Substitutions in a minibinder against a gamma-butyrobetaine hydroxylase-like domain

The target, a gamma-butyrobetaine hydroxylase-like N-terminal domain-containing protein from Alphaproteobacteria: MGLFSIERTQPVTDSKPWPTEIRLAKDKKQLTVAFDTGESHTFDAEYLRVCSPSAEVQGHSPAQKQTVPGKRDVGIMQIEPVGNYAVRIHFDDLHNTGIFSWDYFLKLARDRDEMWGGYLKDLEAKGLSRDPKPRK

The starting binder, of 88 residues: QEFFEDFEFFESYFKSKNPELYRKGKKMFKLVKRIKKKGRKATEKDFKELERLMKEISNIFEENDLSYPIEFLMFQREFKLYKKKYLQ

Backbone model:
């Protein structure tokens, strides 16, 4: 079973992109995932955090989805593999219930403008901010 | 002991990146071999030493803005499972 590259190496046909490399930036604020198609996508930790696929964020339906405020400065502490299809991301705000599949990373990359723009619109509509709330 | 099967790939990869990664990688694989040889006699200190060394290697990748292969991430997972099997 130590042959992960065989299972994750694409056949010569139209298989899904598979990851080859991963990089967590020195400042812990960006995660890059490279794929065997030559694609490479860099994600802000904040974007990953507020779009986490965890039920704590997504709920059980779109109507239950949470608009998570105050995450402008969030960082990534750890990337934990889950099976060979995903990673669990441990954020420095202690959120660790999101399991990010490789397909979900691709969705986040392709739909970034729509998902991020939607998040900002939801924050504004609810009177919420990206900034951590100061204490008086 | 199947989680050790990919270490030759890691050694070659580490060597290609920089000399410190190569030295740390060799140290890691010597420690892995020692733990394998001890079997049931491997101790919590042995496993903590390996965990610390894997963290040091990860830090070198991060400090130098280097990508690492998904196989190294999966190796860390396999080690976690192996440790759980042996130390309970």
């Amino acid at each position: 079973m130590g042959l992960f590259s065989i299972e994750r190496t694409q056949p010569v046909t139209d298989s899904k992109p598979w990851p080859t490399e991963i990089r967590l930036a020195k400042d812990k604020k960006q995660l890059t995932v490279a794929f065997d198609t030559g694609e490479s996508h860099t994600f802000d930790a904040e974007y990953l955090r507020v779009c986490s696929p965890s039920a704590e964020v997504q709920g059980h339906s779109p109507a239950q989805k949470q608009t998570v405020p105050g995450k402008r400065d969030v960082g990534i502490m750890q990337i934990e593999p889950v099976g060979n299809y995903a990673v669990r991301i441990h954020f420095d705000d202690l959120h660790n219930t999101g399991i990010f599949s490789w397909d979900y990373f691709l969705k986040l990359a392709r739909d970034r403008d729509e998902m991020w723009g939607g998040y900002l619109k939801d924050l504004e509509a609810k009177g919420l901010s990206r900034d951590p709330k100061p204490r008086k | 002991q199947e989680f050790f099967e990919d270490f030759e790939f890691f050694e070659s990869y580490f060597k290609s990146k920089n000399p410190e990664l190569y030295r740390k990688g060799k140290k890691m694989f010597k420690l892995v071999k020692r733990i394998k040889k001890k079997g049931r006699k491997a101790t919590e200190k042995d496993f903590k030493e390996l965990e610390r060394l894997m963290k040091e290697i990860s830090n070198i990748f991060e400090e130098n803005d280097l990508s690492y292969p998904i196989e190294f991430l999966m190796f860390q997972r396999e080690f976690k499972l192996y440790k759980k099997k042996y130390l309970q």

The site spanned the target's strand residues Thr20 to Leu24 and Gln78 to Val82, neighbouring loops, and Trp102 in a helix. Binder Tyr68 and Ile70 made backbone hydrogen bonds to target Ile22 and Thr20, while the binder's fourth helix lay against target Pro81. All structures and outcomes described here were computed, not measured. Each variant was compared with the parent sequence, meaning the best design up to that point.

Tyrosine in place of binder Asp65, with leucine in place of Arg77, was predicted to bring a large loss of binding. Asp65 had grazed target Arg23, Ala25 and Lys26, and Arg77 had rested on target Pro81. The variant could not be placed reliably on the target, so the effects of removing either charge remained unclear.

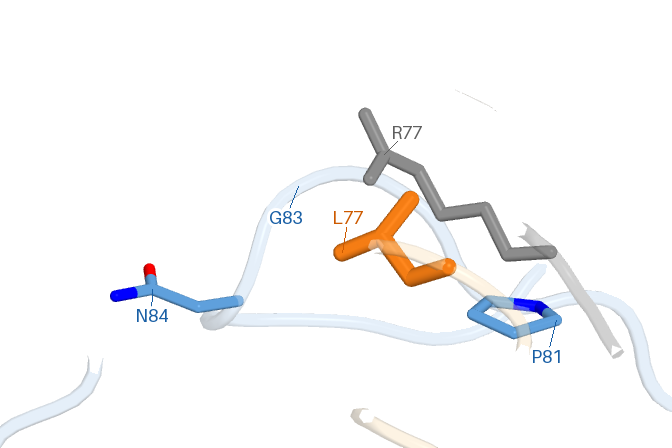
Leucine (orange) in place of binder Arg77 (gray), with target Pro81, Gly83 and Asn84 in blue. Dashes in these pictures mark polar contacts in a single prediction; the text goes by what most predictions agree on, which may be fewer bonds.

Glutamine in place of binder Glu71 was expected to bind more weakly than the parent sequence. The glutamate had only brushed target Arg8 and Thr20, yet the variant had no dependable binding mode. Glutamine is similar in size but neutral, which suggested that negative charge was useful here.

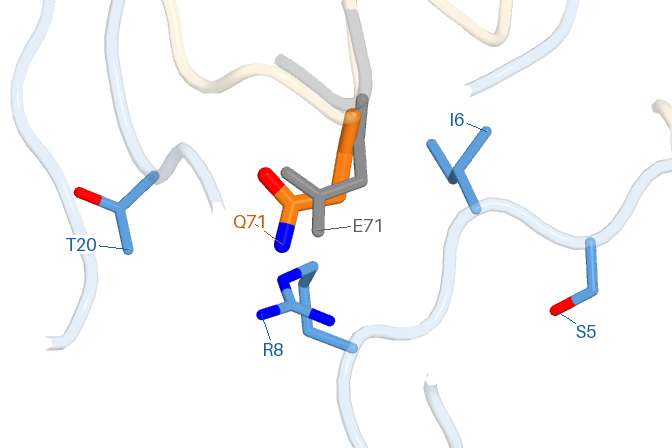
Glutamine in place of binder Glu71, near target Arg8 and Thr20.

Leucine in place of binder Glu63, with glutamate in place of Leu66, was computed to be highly unfavorable. Glu63 had formed a salt bridge with target Lys26, which leucine cannot make, and Leu66 had lain at the edge of target Arg23. No convincing complex emerged to show which substitution mattered.

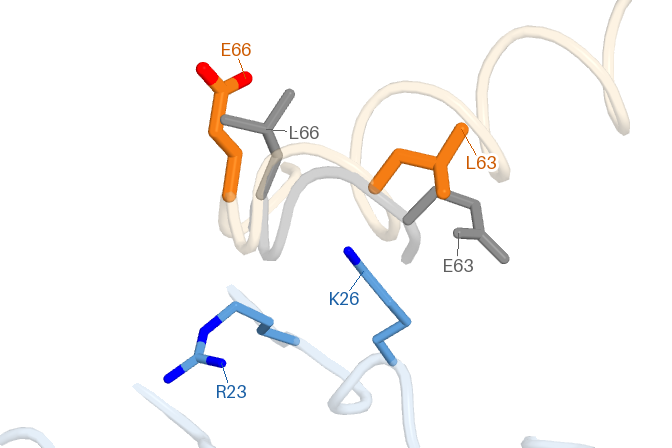
Leucine in place of binder Glu63 and glutamate in place of Leu66, near target Arg23 and Lys26.

With phenylalanine in place of binder Glu63, tyrosine in place of Leu66 and aspartate in place of Ser67, the modelled interface bound far worse. Its geometry was uncertain. The partner of target Lys26 was again removed, and an acid replaced a serine that had sat against target Glu21, possibly causing repulsion.

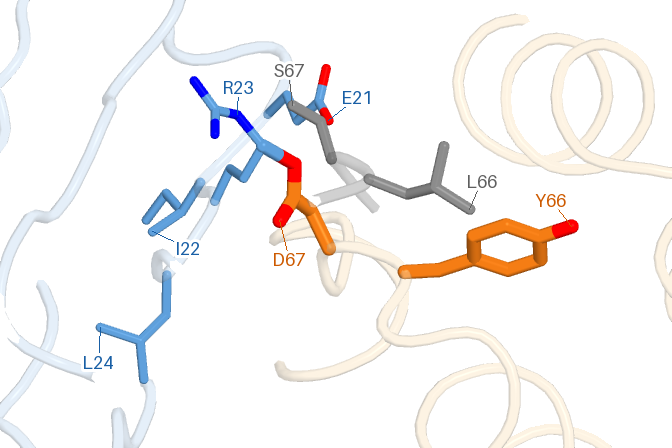
Aspartate in place of binder Ser67 and tyrosine in place of Leu66, beside target Glu21 to Leu24.

Valine in place of binder Glu62 was predicted to engage the target more strongly, and this variant became the parent sequence. The third helix gave up a salt bridge to target Lys28 and gained contact with target Leu24. Exposed salt bridges often contribute little because water competes for both charges, so a compact nonpolar group may have served better.

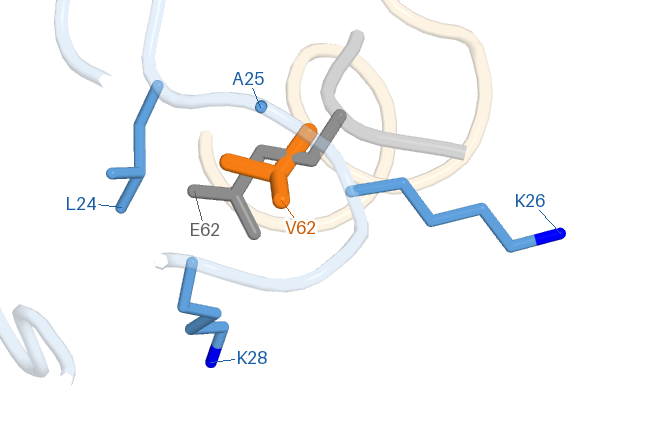
Valine in place of binder Glu62, near target Leu24 and Lys28.

Proline in place of binder Ser67, with isoleucine in place of Tyr68, left predicted binding about unchanged, and neither was kept. Proline touched target Arg23 as well as Glu21. Isoleucine preserved the backbone hydrogen bond to target Ile22 but not the tyrosine's packing there. Binder Tyr13 and Glu71 lost contacts with target Glu21 and Arg8, respectively, so gains and losses may have cancelled.

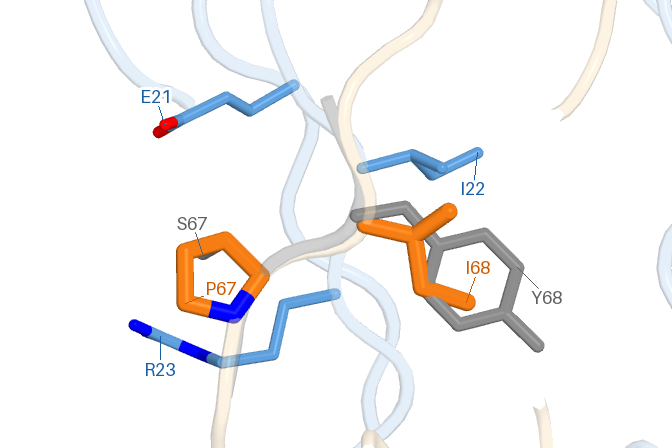
Proline in place of binder Ser67 and isoleucine in place of Tyr68, along target Glu21, Ile22 and Arg23.

The computed outcome of leucine in place of binder Val62, with isoleucine in place of Leu66, was a large loss. Valine had nestled against target Leu24, while Leu66 had scarcely reached target Arg23. Both substitutions preserved nonpolar character, yet no reliable complex formed, suggesting that shape mattered at one or both positions.

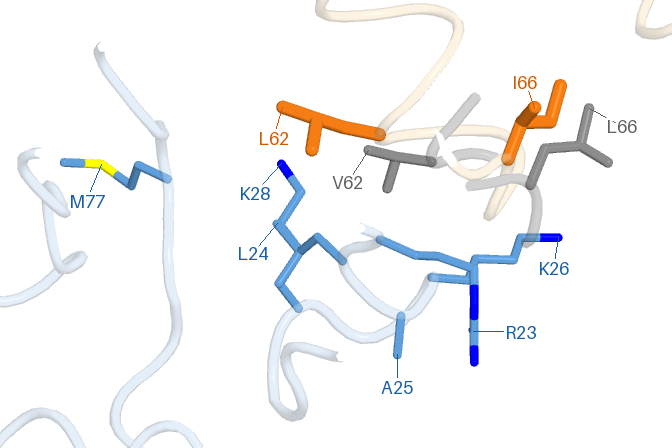
Leucine in place of binder Val62 and isoleucine in place of Leu66, near target Arg23, Leu24 and Lys28.

Glutamate in place of binder Ser67, with glutamine in place of Met74, was expected to give much weaker binding. The variant found no settled position. An acid beside target Glu21 could have been responsible, as could exchanging the nonpolar methionine that had lain on target Asn84 for an amide.

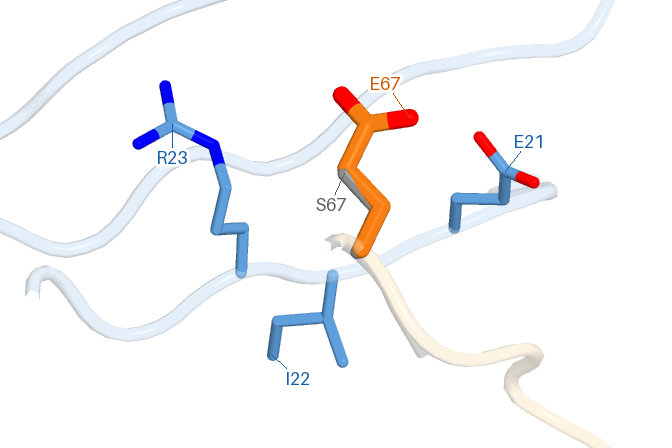
Glutamate in place of binder Ser67, beside target Glu21, Ile22 and Arg23.

Valine in place of binder Leu66, with glutamine in place of Arg77, had essentially no predicted effect and was not carried forward. Position 66 still only skimmed target Arg23. Glutamine kept the packing on target Pro81 and Gly83 but lacked the arginine's hydrogen bond to the Gly83 backbone, and binder Glu71 no longer packed against target Arg8. A positive charge at 77 thus appeared dispensable.

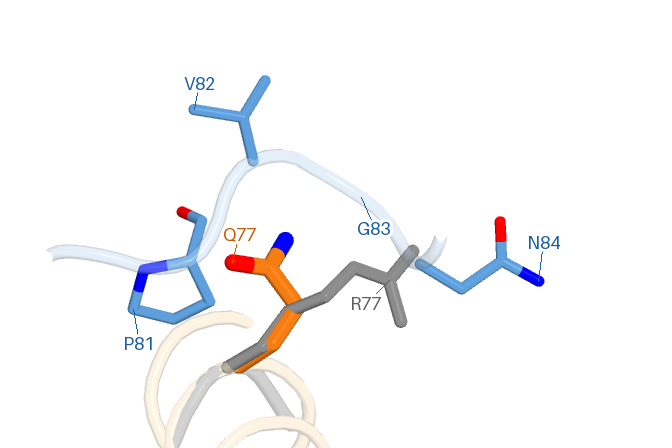
Glutamine in place of binder Arg77, near target Pro81 and Gly83.

For glutamate in place of binder Asp6, with glutamine in place of Ser67, the modelled interface was far poorer. Asp6 had made no lasting contact, whereas Ser67 had adjoined target Glu21. Crowding by the longer glutamine was plausible, but without a trustworthy complex this remained an inference.

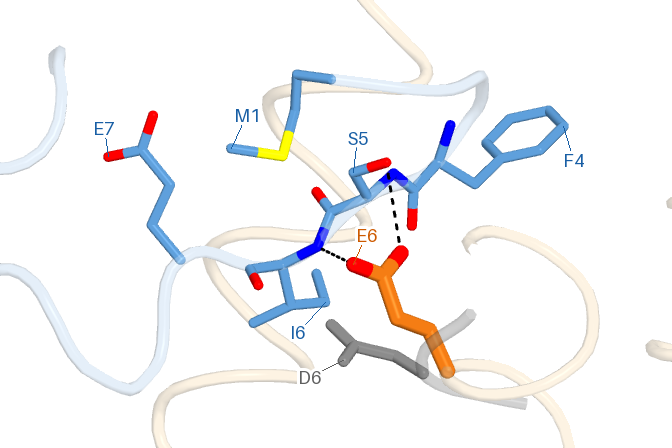
Glutamate in place of binder Asp6, near target Phe4, Ser5 and Ile6.

A variant with aspartate in place of binder Glu2, threonine in place of Ser67 and methionine in place of Glu71 was predicted to engage the target much less strongly. It could not be positioned with confidence. Glu2 had hardly touched target Ile6 and Glu7, but Glu71 had been salt-bridged to target Arg8 in the parent sequence. Losing that charge or adding a branch beside target Glu21 might have contributed.

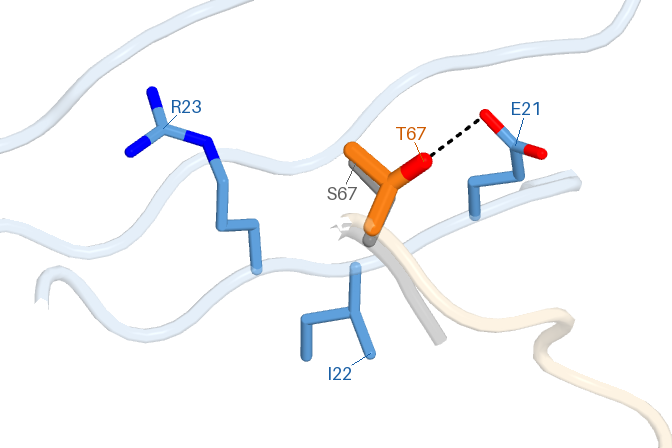
Threonine in place of binder Ser67, beside target Glu21, Ile22 and Arg23.

Tryptophan in place of binder Glu71 was a large computed regression. The packing and salt bridge with target Arg8 disappeared, and the indole merely grazed target Ile6. Binder Val62 also left target Leu24. New contacts from binder Ser67, Glu78 and Tyr82 to target Arg23, Ile6 and Leu3, respectively, evidently did not compensate. As with glutamine, a neutral residue served less well than the acid.

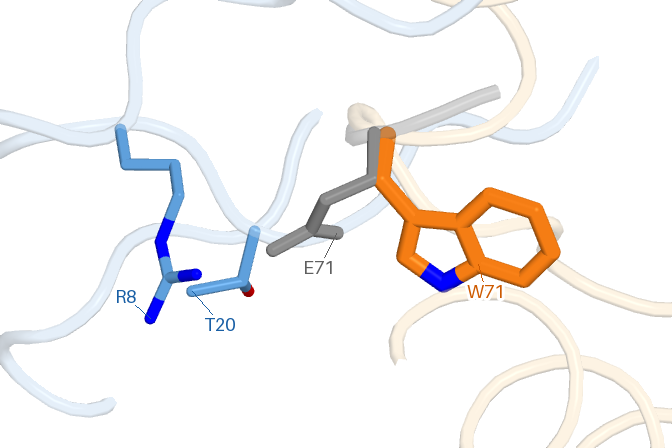
Tryptophan in place of binder Glu71, near target Arg8 and Thr20.

The predicted result of lysine in place of binder Leu66, with glutamine in place of Met74, was a steep loss. No credible complex was obtained. Lysine brought positive charge near target Arg23, and the methionine on target Asn84 was removed. Both variants with Gln74 had now fared badly, though each carried another substitution.

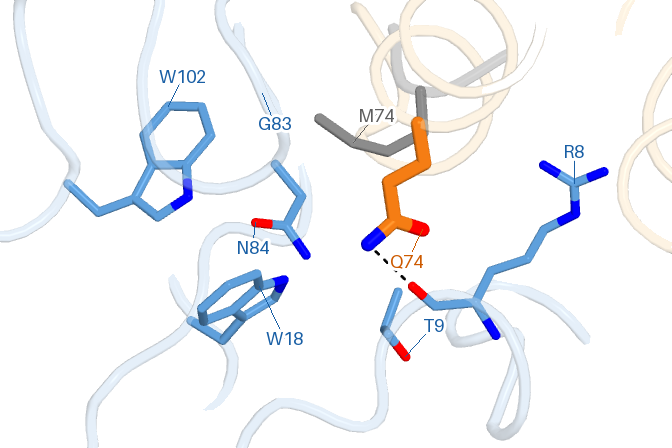
Glutamine in place of binder Met74, near target Gly83, Asn84 and Trp102.

Asparagine in place of binder Asp65, threonine in place of Glu71 and methionine in place of Lys80 were together expected to weaken binding. Position 65 traded a hydrogen bond to the backbone of target Lys26 for one to target Arg23. Thr71 and Met80 made no steady contacts, forfeiting salt bridges to target Arg8 and Glu80, respectively. The loss of complementary charges was a likely cause.

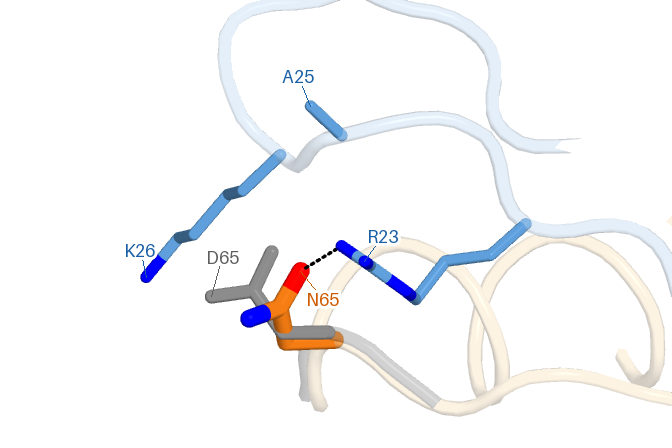
Asparagine in place of binder Asp65, near target Arg23, Ala25 and Lys26.

Isoleucine in place of binder Tyr68, with asparagine in place of Arg77, was computed to be favorable, and both entered the parent sequence. The smaller residues retained the existing packing and hydrogen bonds, at target Ile22 for position 68 and around target Pro81 and Gly83 for position 77. Binder Val62 gained contact with target Lys28, binder Leu73 reached target Ile22, and binder Lys80 bonded to the backbone of target Pro81. Shorter side chains may have allowed a closer fit. Binder Glu71 lost its packing on target Arg8, so that contact seemed inessential.

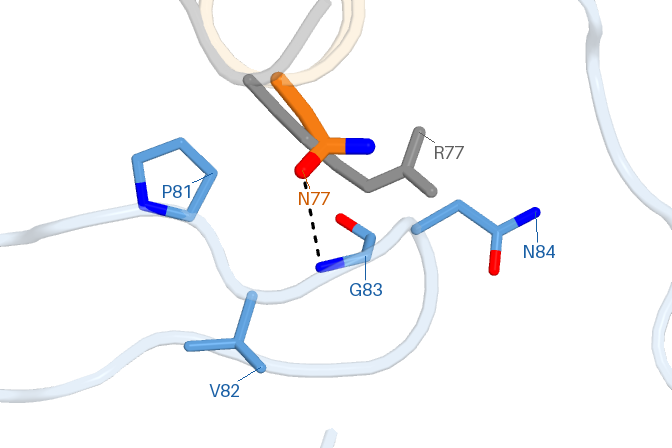
Asparagine in place of binder Arg77, near target Pro81 and Gly83.

With tyrosine in place of binder Phe9 and phenylalanine in place of Pro69, the interface was predicted to bind far worse. Tyr9 made a new contact with target Arg8, which also formed a salt bridge with binder Glu71, while position 69 still barely met target Thr20 and Glu21. However, the binder shifted, separating its Val62 from target Lys28 and breaking its Asn77 hydrogen bond to target Gly83. Proline restricts the backbone and may have helped hold the loop in register.

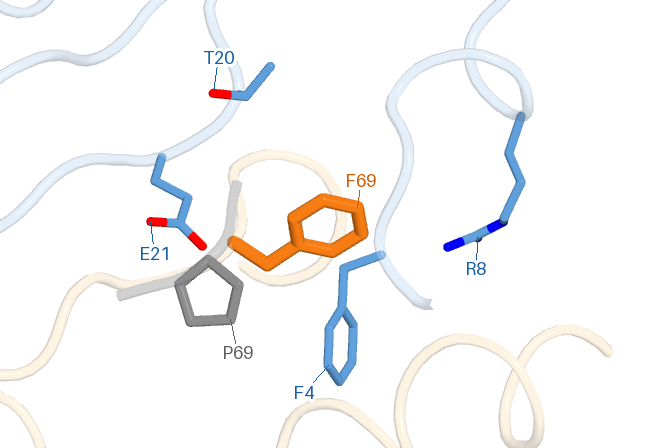
Phenylalanine in place of binder Pro69, near target Thr20 and Glu21.

Glutamine in place of binder Ser58, with alanine in place of Ser67, gave stronger modelled engagement and became the parent sequence. Ser58 had made no steady contact, but the longer glutamine lay against target Ile79 and hydrogen-bonded to its backbone. Alanine maintained the contact with target Glu21. Binder Gln76 gained target Pro81, while binder Leu73 slipped off target Ile22. The new hydrogen bond offered an explanation, although neither substitution was tested alone.

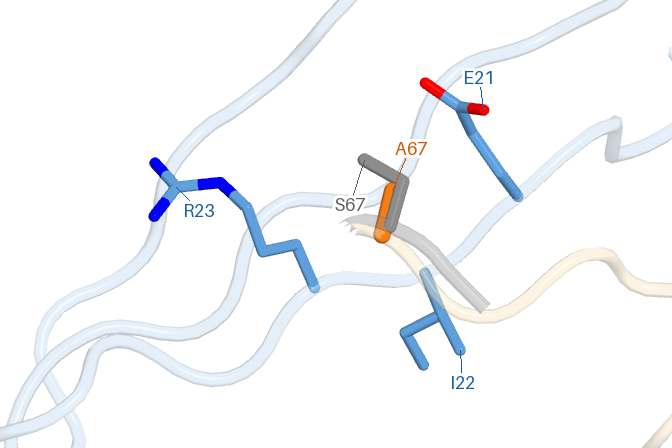
Alanine in place of binder Ser67, beside target Glu21, Ile22 and Arg23.

Glutamate in place of binder Lys27, arginine in place of Lys55 and arginine in place of Glu78 made a predicted improvement, and all were carried forward. Position 27 stayed clear of the target, and position 55 still only brushed target Gln78. Arg78 lost the glutamate's packing and hydrogen bond at target Leu3, and binder Asp6 came away from target Phe4. These contacts did not explain the gain.

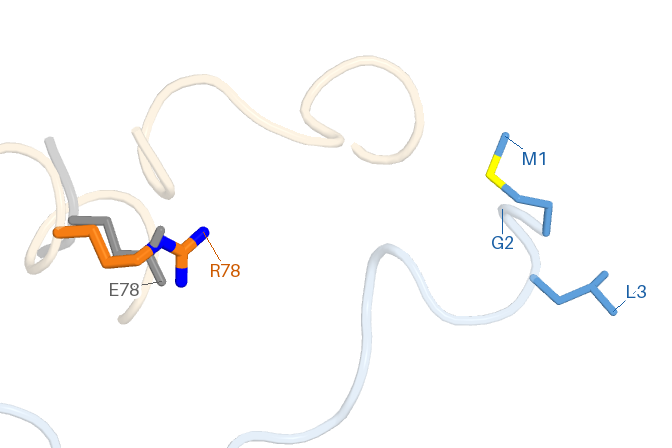
Arginine in place of binder Glu78, near target Met1, Gly2 and Leu3.

The computed outcome of glutamate in place of binder Val62, with tyrosine in place of Ile68, was a loss. Restoring these starting residues recovered the salt bridge to target Lys28, the tyrosine's packing on target Ile22 and the hydrogen bond from binder Tyr13 to target Glu21. Glu62 even touched target Leu24, while binder Gln76 lost target Pro81. The contacts alone gave no clear reason, but the result agreed with the earlier preference for valine.

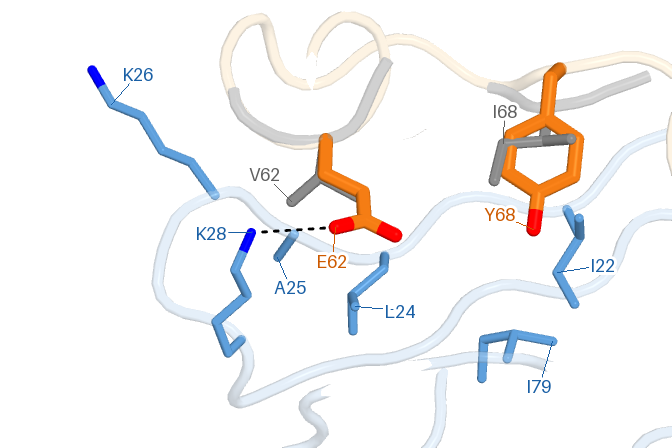
Glutamate in place of binder Val62 and tyrosine in place of Ile68, near target Ile22, Leu24 and Lys28.

The best design overall carried Glu27, Arg55, Gln58, Val62, Ala67, Ile68, Asn77 and Arg78. It had a confidently modelled interface and was predicted to bind far better than the starting binder.

Its sequence: QEFFEDFEFFESYFKSKNPELYRKGKEMFKLVKRIKKKGRKATEKDFKELERLMREIQNIFVENDLAIPIEFLMFQNRFKLYKKKYLQ

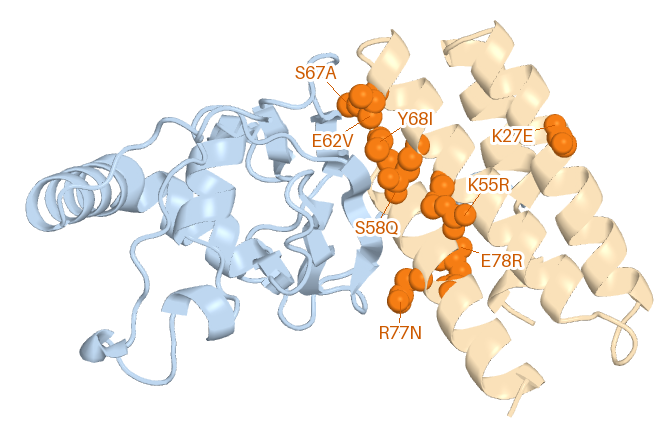
The final complex, with the target pale blue, the binder pale orange and side chains that differ from the start as orange spheres.

The predictions favored a binder whose positions 68 and 70 paired with the backbone of target Ile22 and Thr20, with nonpolar Ile70 covering target Pro19 and Trp102 and binder Leu73 lying on target Ile22 and Pro81. They favored compact valine at binder position 62, against target Leu24 and Lys28, and an acid at 71. With less certainty, since these were changed in combination, they favored a small residue at 67, isoleucine at 68, methionine at 74 and amides at 58 and 77 able to reach the backbone of target Ile79 and Gly83. Binder Asp65 and Lys80 supplied complementary charges for target Arg23 and Glu80.

The computed results argued against neutral replacements for binder Glu71 and, more tentatively, against acidic, long or branched residues at 67, nonpolar replacements for Glu63, and an aromatic ring in place of Pro69. Added contacts and salt bridges did not by themselves ensure better predicted binding.